The target is a HEAT repeat domain-containing protein from Morganellaceae.

Target sequence, whose residues carry no prefix: MDKQIIAMLIELTFRGNDDVKIAAISALGDYQATIEQEQAIIRLIELCKDPNKEVAVSSIRSLSKLSGYFTSLK

Starting antibody Fv, with heavy (H:) and light (L:) chains each numbered sequentially: VH: EVQLVESGAEVKKPGSSVKVSCKASGGTIGDYDYSWVRQAPGQGLEWMGGIILLVGKANYAQKFQGRVTITADRSTSTVYMELSGLRSEDTAVYYCARLKDSLREGGLELWGRGTLVTVSS VL: QSVLTQPPSASGTPGQRVTISCSGSSSNPGRLYWYWYQQLPGTAPKLLIYRDDERPSGVPDRFSGSKSGTSASLAISGLRSEDEADYYCATWDYLLRVWVFGGGTKLTVL

Backbone model:
Amino acid sequence: MDKQIIAMLIELTFRGNDDVKIAAISALGDYQATIEQEQAIIRLIELCKDPNKEVAVSSIRSLSKLSGYFTSLK
Amino acid sequence: EVQLVESGAEVKKPGSSVKVSCKASGGTIGDYDYSWVRQAPGQGLEWMGGIILLVGKANYAQKFQGRVTITADRSTSTVYMELSGLRSEDTAVYYCARLKDSLREGGLELWGRGTLVTVSS
Amino acid sequence: QSVLTQPPSASGTPGQRVTISCSGSSSNPGRLYWYWYQQLPGTAPKLLIYRDDERPSGVPDRFSGSKSGTSASLAISGLRSEDEADYYCATWDYLLRVWVFGGGTKLTVL
Repeated sequence: MDKQIIAMLIELTFRGNDDVKIAAISALGDYQATIEQEQAIIRLIELCKDPNKEVAVSSIRSLSKLSGYFTSLK
Repeated sequence: EVQLVESGAEVKKPGSSVKVSCKASGGTIGDYDYSWVRQAPGQGLEWMGGIILLVGKANYAQKFQGRVTITADRSTSTVYMELSGLRSEDTAVYYCARLKDSLREGGLELWGRGTLVTVSS
Repeated sequence: QSVLTQPPSASGTPGQRVTISCSGSSSNPGRLYWYWYQQLPGTAPKLLIYRDDERPSGVPDRFSGSKSGTSASLAISGLRSEDEADYYCATWDYLLRVWVFGGGTKLTVL
């Protein structure tokens, strides 16, 4: 179940307009299971460089929320 | 503006290894995704593997797992592919290619001209 | 060699419309988009269609892509002699970060 939800949220960051992207990014940051999905973490890191400032800021905030669950970011 | 410049053609013996380079000329390798795609004479395109430079993670097609290694050197703006245990069926043109923008999924839009690796006894 | 199946050849006459099919074996949860590449003799592949139906700058609109289920099609309208080339479909799996190419279709313009 968690894998399916995370995969759907990742997909919305590719297919969605910027408002949908921001919602999916925020959901990824709020969902503890995200930390276990390498693909989601990689996508959030990519989105920190999004040319839309609101997408980039949202991505940084979501990574910050998840930081308490990271074993190592390096 | 950026061009992918691959190393020159090579002739190799069976059982040896080859390391092909791909230099990002006119810029840097950046944080793009790079891929290696080969094409045997008269055959189709075959994806070998790639590297996600943003996180330094390489991934490989199952067929090449254990034989191929893809690395990058940011100081020389170069991506490498090394293929070991060469056989005659590894004779092919080897292309490096880059995603235009990994955030937008624009496909492999930037290609090198390819380099021929010939494996002969 | 790949899980994407294309006819090995296709043909048409100048001015006609030709379609090239590409079918996958089954839906893959990480498969996101269809791509098409053109390869003229002796050259590197060139991106023709990305994200199912989008064209890079410089690709004329007589090239169009579409998808249905686990299959995709490339259509070439107003066929020209310079369209004689090999055409490859491809998919990119965003979860596995891997590319899969079809076997290619040799298009002959008669």

All structures and binding outcomes here are computed predictions, not measurements.

The first mutant combines H:L54R and H:V55Y in CDR-H2. H:Leu54 rests against Ile45, Glu46 and Lys49 on a target helix, and H:Val55 against Ile42 and Ile45. Predicted affinity is sharply down. The model cannot place the mutant reliably; these larger, more polar side chains may fit the isoleucine patch poorly. The starting sequence remains the working design.

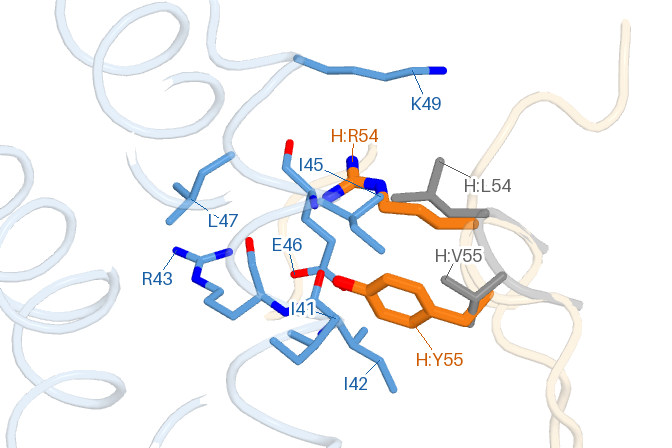
H:L54R and H:V55Y overlaid on the earlier pose near Ile42, Ile45 and Glu46, with old side chains gray, new ones orange and target residues blue. Only one of the repeated predictions is pictured each time, with dashes for its possible hydrogen bonds; the text follows the consensus of the predictions, so the two can differ.

H:V55S alters the same valine, while L:Y33N replaces a CDR-L1 tyrosine that grazes Phe14 and Arg15. After these mutations, the binder is expected to bind far more loosely. No dependable pose emerges. Serine would cover the isoleucines poorly, though the asparagine may share the blame.

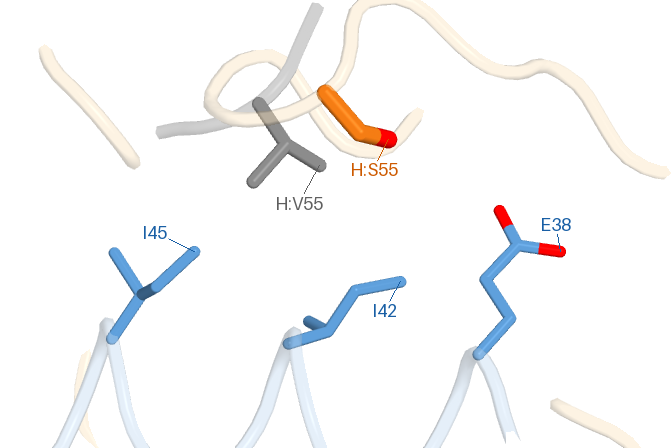
H:V55S beside Glu38, Ile42 and Ile45.

H:D31S removes a CDR-H1 aspartate that forms a salt bridge with Lys49, and H:L103G removes a CDR-H3 leucine lying against Glu46. Introduced together, they impair predicted binding. H:Ser31 only brushes Lys49, while the H:Gly103 backbone hydrogen-bonds to Arg43. That bond probably cannot repay the lost charge pairing and packing.

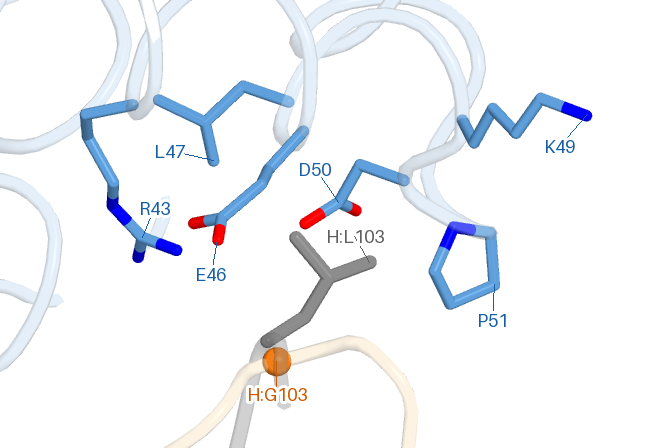
H:L103G near Arg43, Glu46 and Leu47.

H:V55W enlarges the valine on Ile42 and Ile45, and L:R97T replaces a CDR-L3 arginine paired with Glu46. The binder bearing both is predicted to hold the target less well than the working design. Its pose is uncertain, but tryptophan may be too bulky for the valine's place.

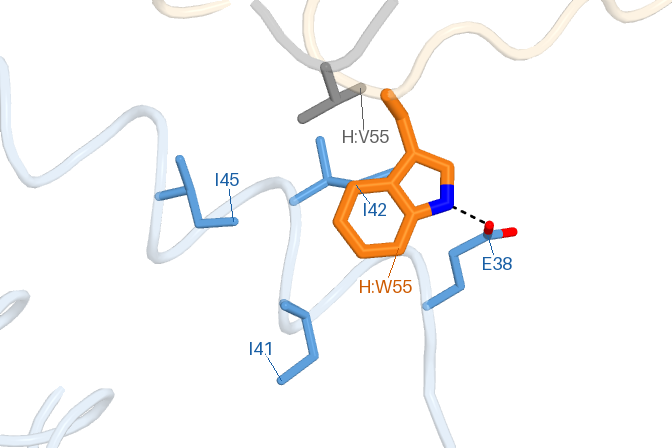
H:V55W among Glu38, Ile41, Ile42 and Ile45.

H:V55L is paired with L:L95Q, which changes a CDR-L3 leucine touching Ala7. After these mutations, computed affinity is lower, and the new contacts cannot be assigned. Leucine branches differently from valine and glutamine is a polar partner for alanine's methyl group, so either could be responsible.

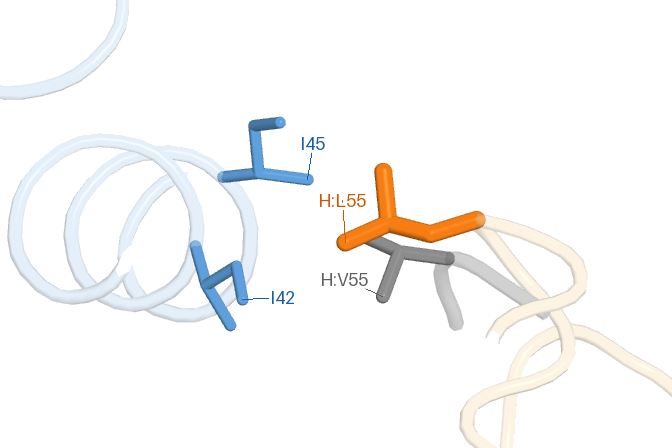
H:V55L next to Ile42 and Ile45.

H:L54E replaces the leucine on Ile45, Glu46 and Lys49. L:L32H replaces a CDR-L1 leucine that contacts Phe14 and Arg15 and hydrogen-bonds to Arg15 through its backbone. The pair counts as a predicted loss for binding. With no reliable pose, one can only suspect that glutamate covers Ile45 poorly and repels Glu46.

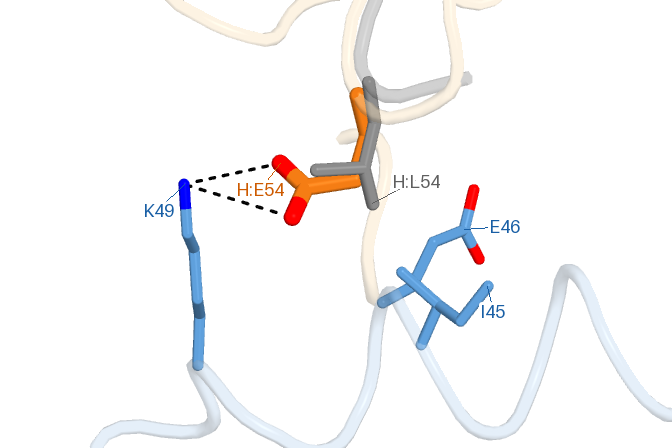
H:L54E beside Ile45, Glu46 and Lys49.

H:E105D shortens a CDR-H3 glutamate that touches Phe14 and pairs with Arg43, while L:Y33P replaces the tyrosine skimming Phe14 and Arg15. Predicted affinity is about flat. H:Asp105 keeps Phe14 but loses the salt bridge, L:Pro33 makes no lasting contact, and L:Leu32 stops packing against Phe14 and Arg15. A new bridge from L:Arg31 to Glu11 may compensate. Neither mutation is kept.

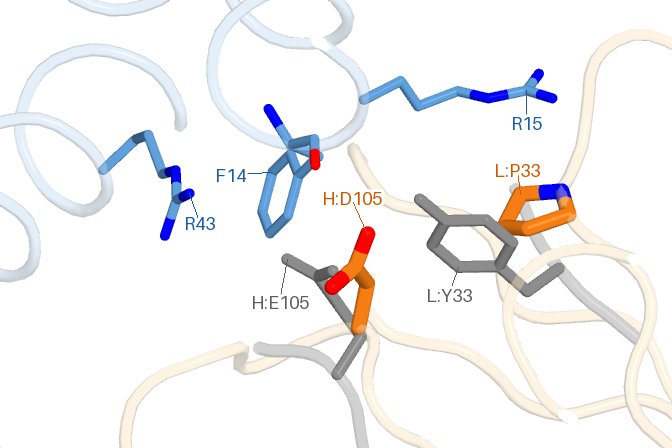
H:E105D and L:Y33P with Phe14, Arg15 and Arg43.

L:L32D and L:Y33H change the neighboring leucine and tyrosine at Phe14 and Arg15. Afterward, the binder is expected to bind more loosely. The model settles on no clear pose. Aspartate could in principle attract Arg15, but placing a charge beside the Phe14 ring may cost more than it returns.

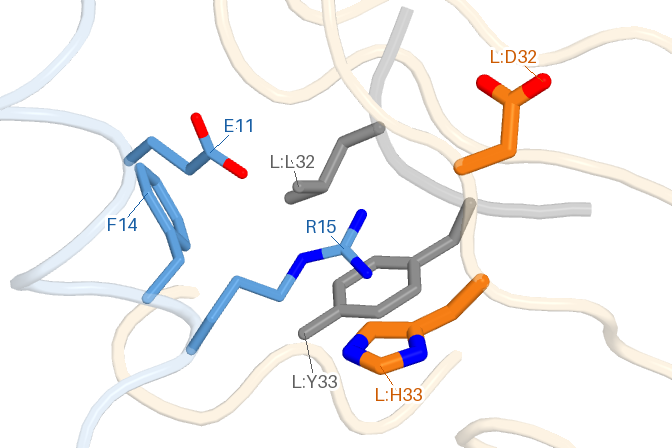
L:L32D and L:Y33H near Glu11, Phe14 and Arg15.

H:D31E and H:V55I each add a carbon, to the Lys49 partner and to the valine on Ile42 and Ile45. In this binder, they weaken modelled binding. H:Glu31 lies against Lys49 without a salt bridge, and H:Ile55 retains only Ile42. Preserving chemical class apparently does not preserve the geometry these contacts need.

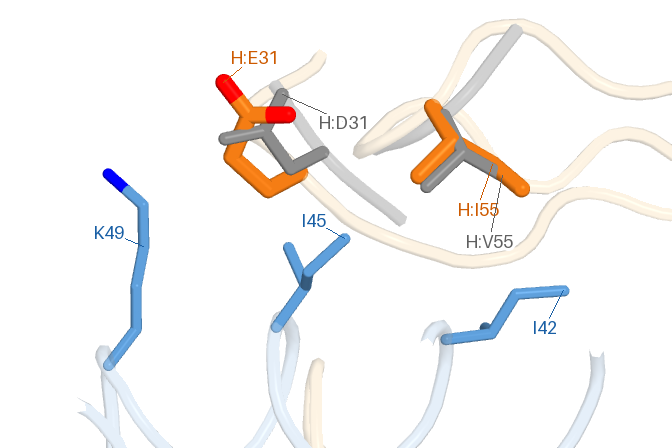
H:D31E and H:V55I with Ile42, Ile45 and Lys49.

H:V55I next accompanies H:L54G, which deletes the side chain spanning Ile45, Glu46 and Lys49. This mutant is predicted to stick less well than the working design. Its placement is unresolved, but glycine offers little packing surface and may loosen the loop.

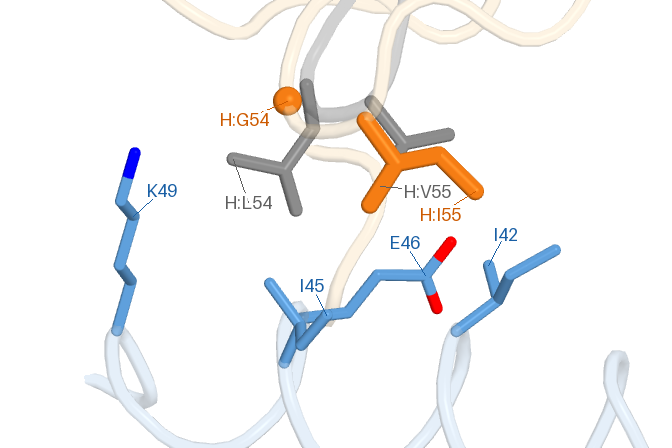
H:L54G and H:V55I near Ile42, Ile45, Glu46 and Lys49.

H:K57Y replaces a CDR-H2 lysine that lies against Glu38 and pairs with its charge; H:S102N changes a CDR-H3 serine with no stable contact. The computed affinity is lower. H:Tyr57 meets Glu38 and Ile42 and hydrogen-bonds to Gln39, L:Arg97 gains contact with Gln39, and H:Asn102 stays unengaged. The lost salt bridge may be worth more than these additions.

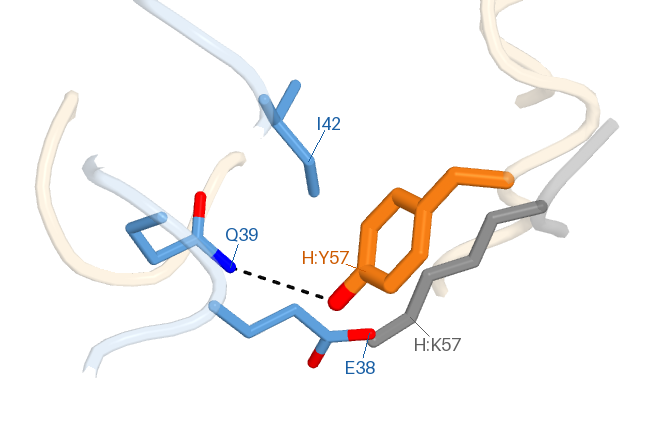
H:K57Y beside Glu38, Gln39 and Ile42.

H:T28S changes a CDR-H1 threonine that does not engage the target, and L:Y33F removes the hydroxyl from the tyrosine grazing Phe14 and Arg15. The pair counts as a predicted gain and becomes the working design. H:Ser28 remains unengaged and L:Phe33 only brushes Phe14, so their own contacts do not explain it. The nearby loops may settle differently, since L:Leu32 now reaches Glu11 and L:Arg51 hydrogen-bonds to the Phe14 backbone.

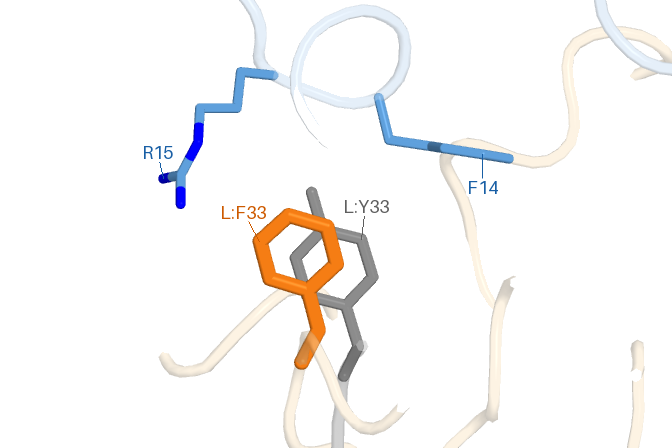
L:Y33F near Phe14 and Arg15.

On this background, H:E105G removes the glutamate paired with Arg43, and L:W99V shrinks a CDR-L3 tryptophan lacking steady target contact. Predicted affinity is up, and both mutations are carried forward. H:Gly105 scarcely meets Phe14 and L:Val99 is unengaged. However, H:Leu103 gains Leu47, L:Phe33 settles against Phe14, and L:Asp52 forms a salt bridge with Arg15. Removing bulk may let neighboring residues approach more closely.

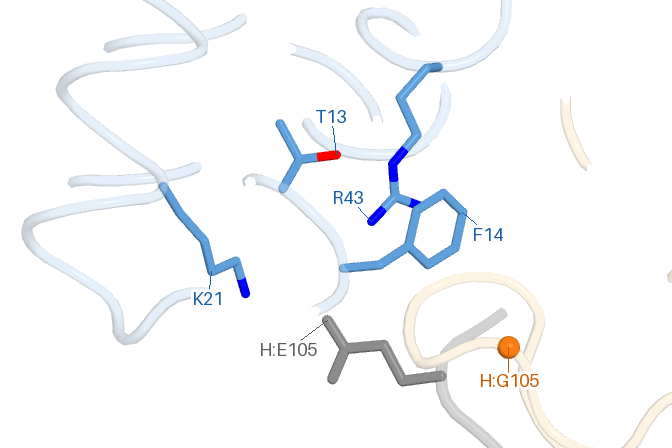
H:E105G with Thr13, Phe14, Lys21 and Arg43.

L:D52E lengthens that CDR-L2 partner of Arg15, while L:R97I replaces the arginine now bonded to Gln39 and Glu46. The binder is expected to bind about as before, and the working design stands. L:Glu52 keeps its bridge, L:Ile97 rests on Gln39, and L:Tyr94 loses contact with Phe14. The Glu46 salt bridge thus appears dispensable in this setting.

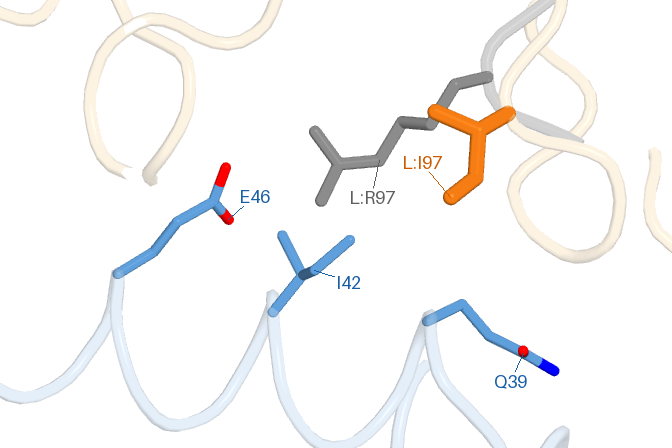
L:R97I near Gln39, Ile42 and Glu46.

L:P29E changes a CDR-L1 proline with no regular target contact, and L:F33M replaces the ring now lying against Phe14 and Arg15. Introduced together, they improve predicted binding and join the working design. L:Met33 keeps both partners, L:Glu29 is unengaged, and L:Leu32 loses its packing with Glu11, Phe14 and Arg15. These contacts do not explain the gain, although flexible methionine may fit the surface more easily.

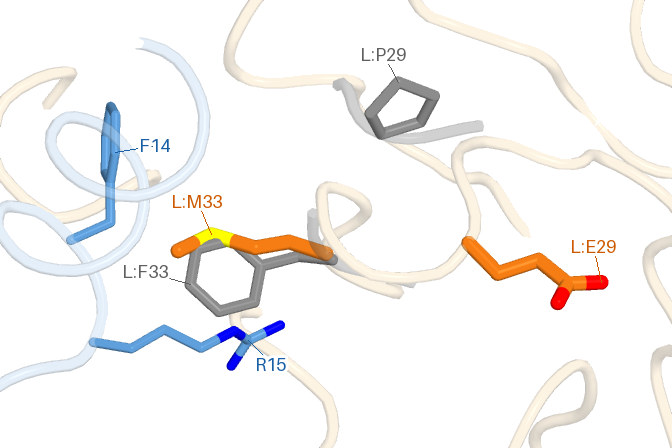
L:P29E and L:F33M with Phe14 and Arg15.

H:R104V replaces a CDR-H3 arginine that skims Phe14, and L:L95D replaces the leucine on Ala7. The binder bearing both is predicted to hold the target far less well than the working design. No trustworthy pose results. A charge against Ala7 is a plausible cause, consistent with the L:L95Q mutant, but H:R104V may contribute.

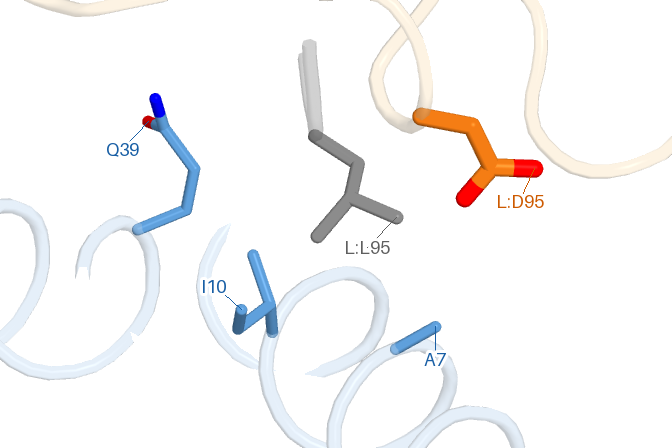
L:L95D overlaid on the earlier pose near Ala7, Ile10 and Gln39.

The best design overall carries H:T28S, H:E105G, L:P29E, L:Y33M (by way of phenylalanine) and L:W99V. Its predicted binding is far better than that of the starting design, and its modelled interface is moderately confident.

Final sequence: VH: EVQLVESGAEVKKPGSSVKVSCKASGGSIGDYDYSWVRQAPGQGLEWMGGIILLVGKANYAQKFQGRVTITADRSTSTVYMELSGLRSEDTAVYYCARLKDSLRGGGLELWGRGTLVTVSS VL: QSVLTQPPSASGTPGQRVTISCSGSSSNEGRLMWYWYQQLPGTAPKLLIYRDDERPSGVPDRFSGSKSGTSASLAISGLRSEDEADYYCATWDYLLRVVVFGGGTKLTVL

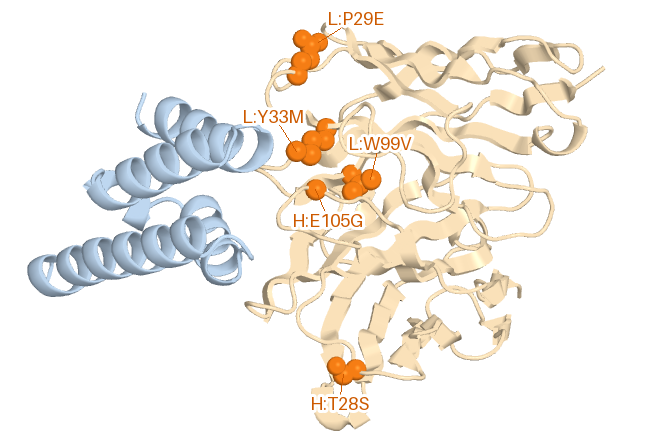
The final complex, with the target pale blue, the binder pale orange and side chains that differ from the start as orange spheres.

Because every mutant carries two mutations, preferences at single positions are inferences. Along the helix from Glu38 to Lys49, the predictions favor closely fitted aliphatic side chains: H:Ile52, H:Leu54 and H:Val55 over Ile42 and Ile45, and H:Leu103 over Glu46 and Leu47. Complementary charges flank them, with H:Lys57 at Glu38 and H:Asp31 at Lys49. L:Arg97 pairs with Glu46 but seems replaceable.

Around Phe14, the predictions favor nonpolar and aromatic cover from L:Met33, L:Trp92 and L:Tyr94, with L:Leu95 on Ala7. Polar contacts complete this patch: L:Asp52 and the L:Leu32 backbone engage Arg15, L:Arg51 the Phe14 backbone, and L:Tyr94 Glu11. Small residues at H:105 and L:99 are favored together, even at the price of a salt bridge.

The predictions argue against replacing H:Leu54 or H:Val55, putting polar side chains at L:32 or L:95, and giving up the flanking salt bridges. They favor leaving the CDR-H2 contacts intact while refining the fit around Phe14 and Arg15.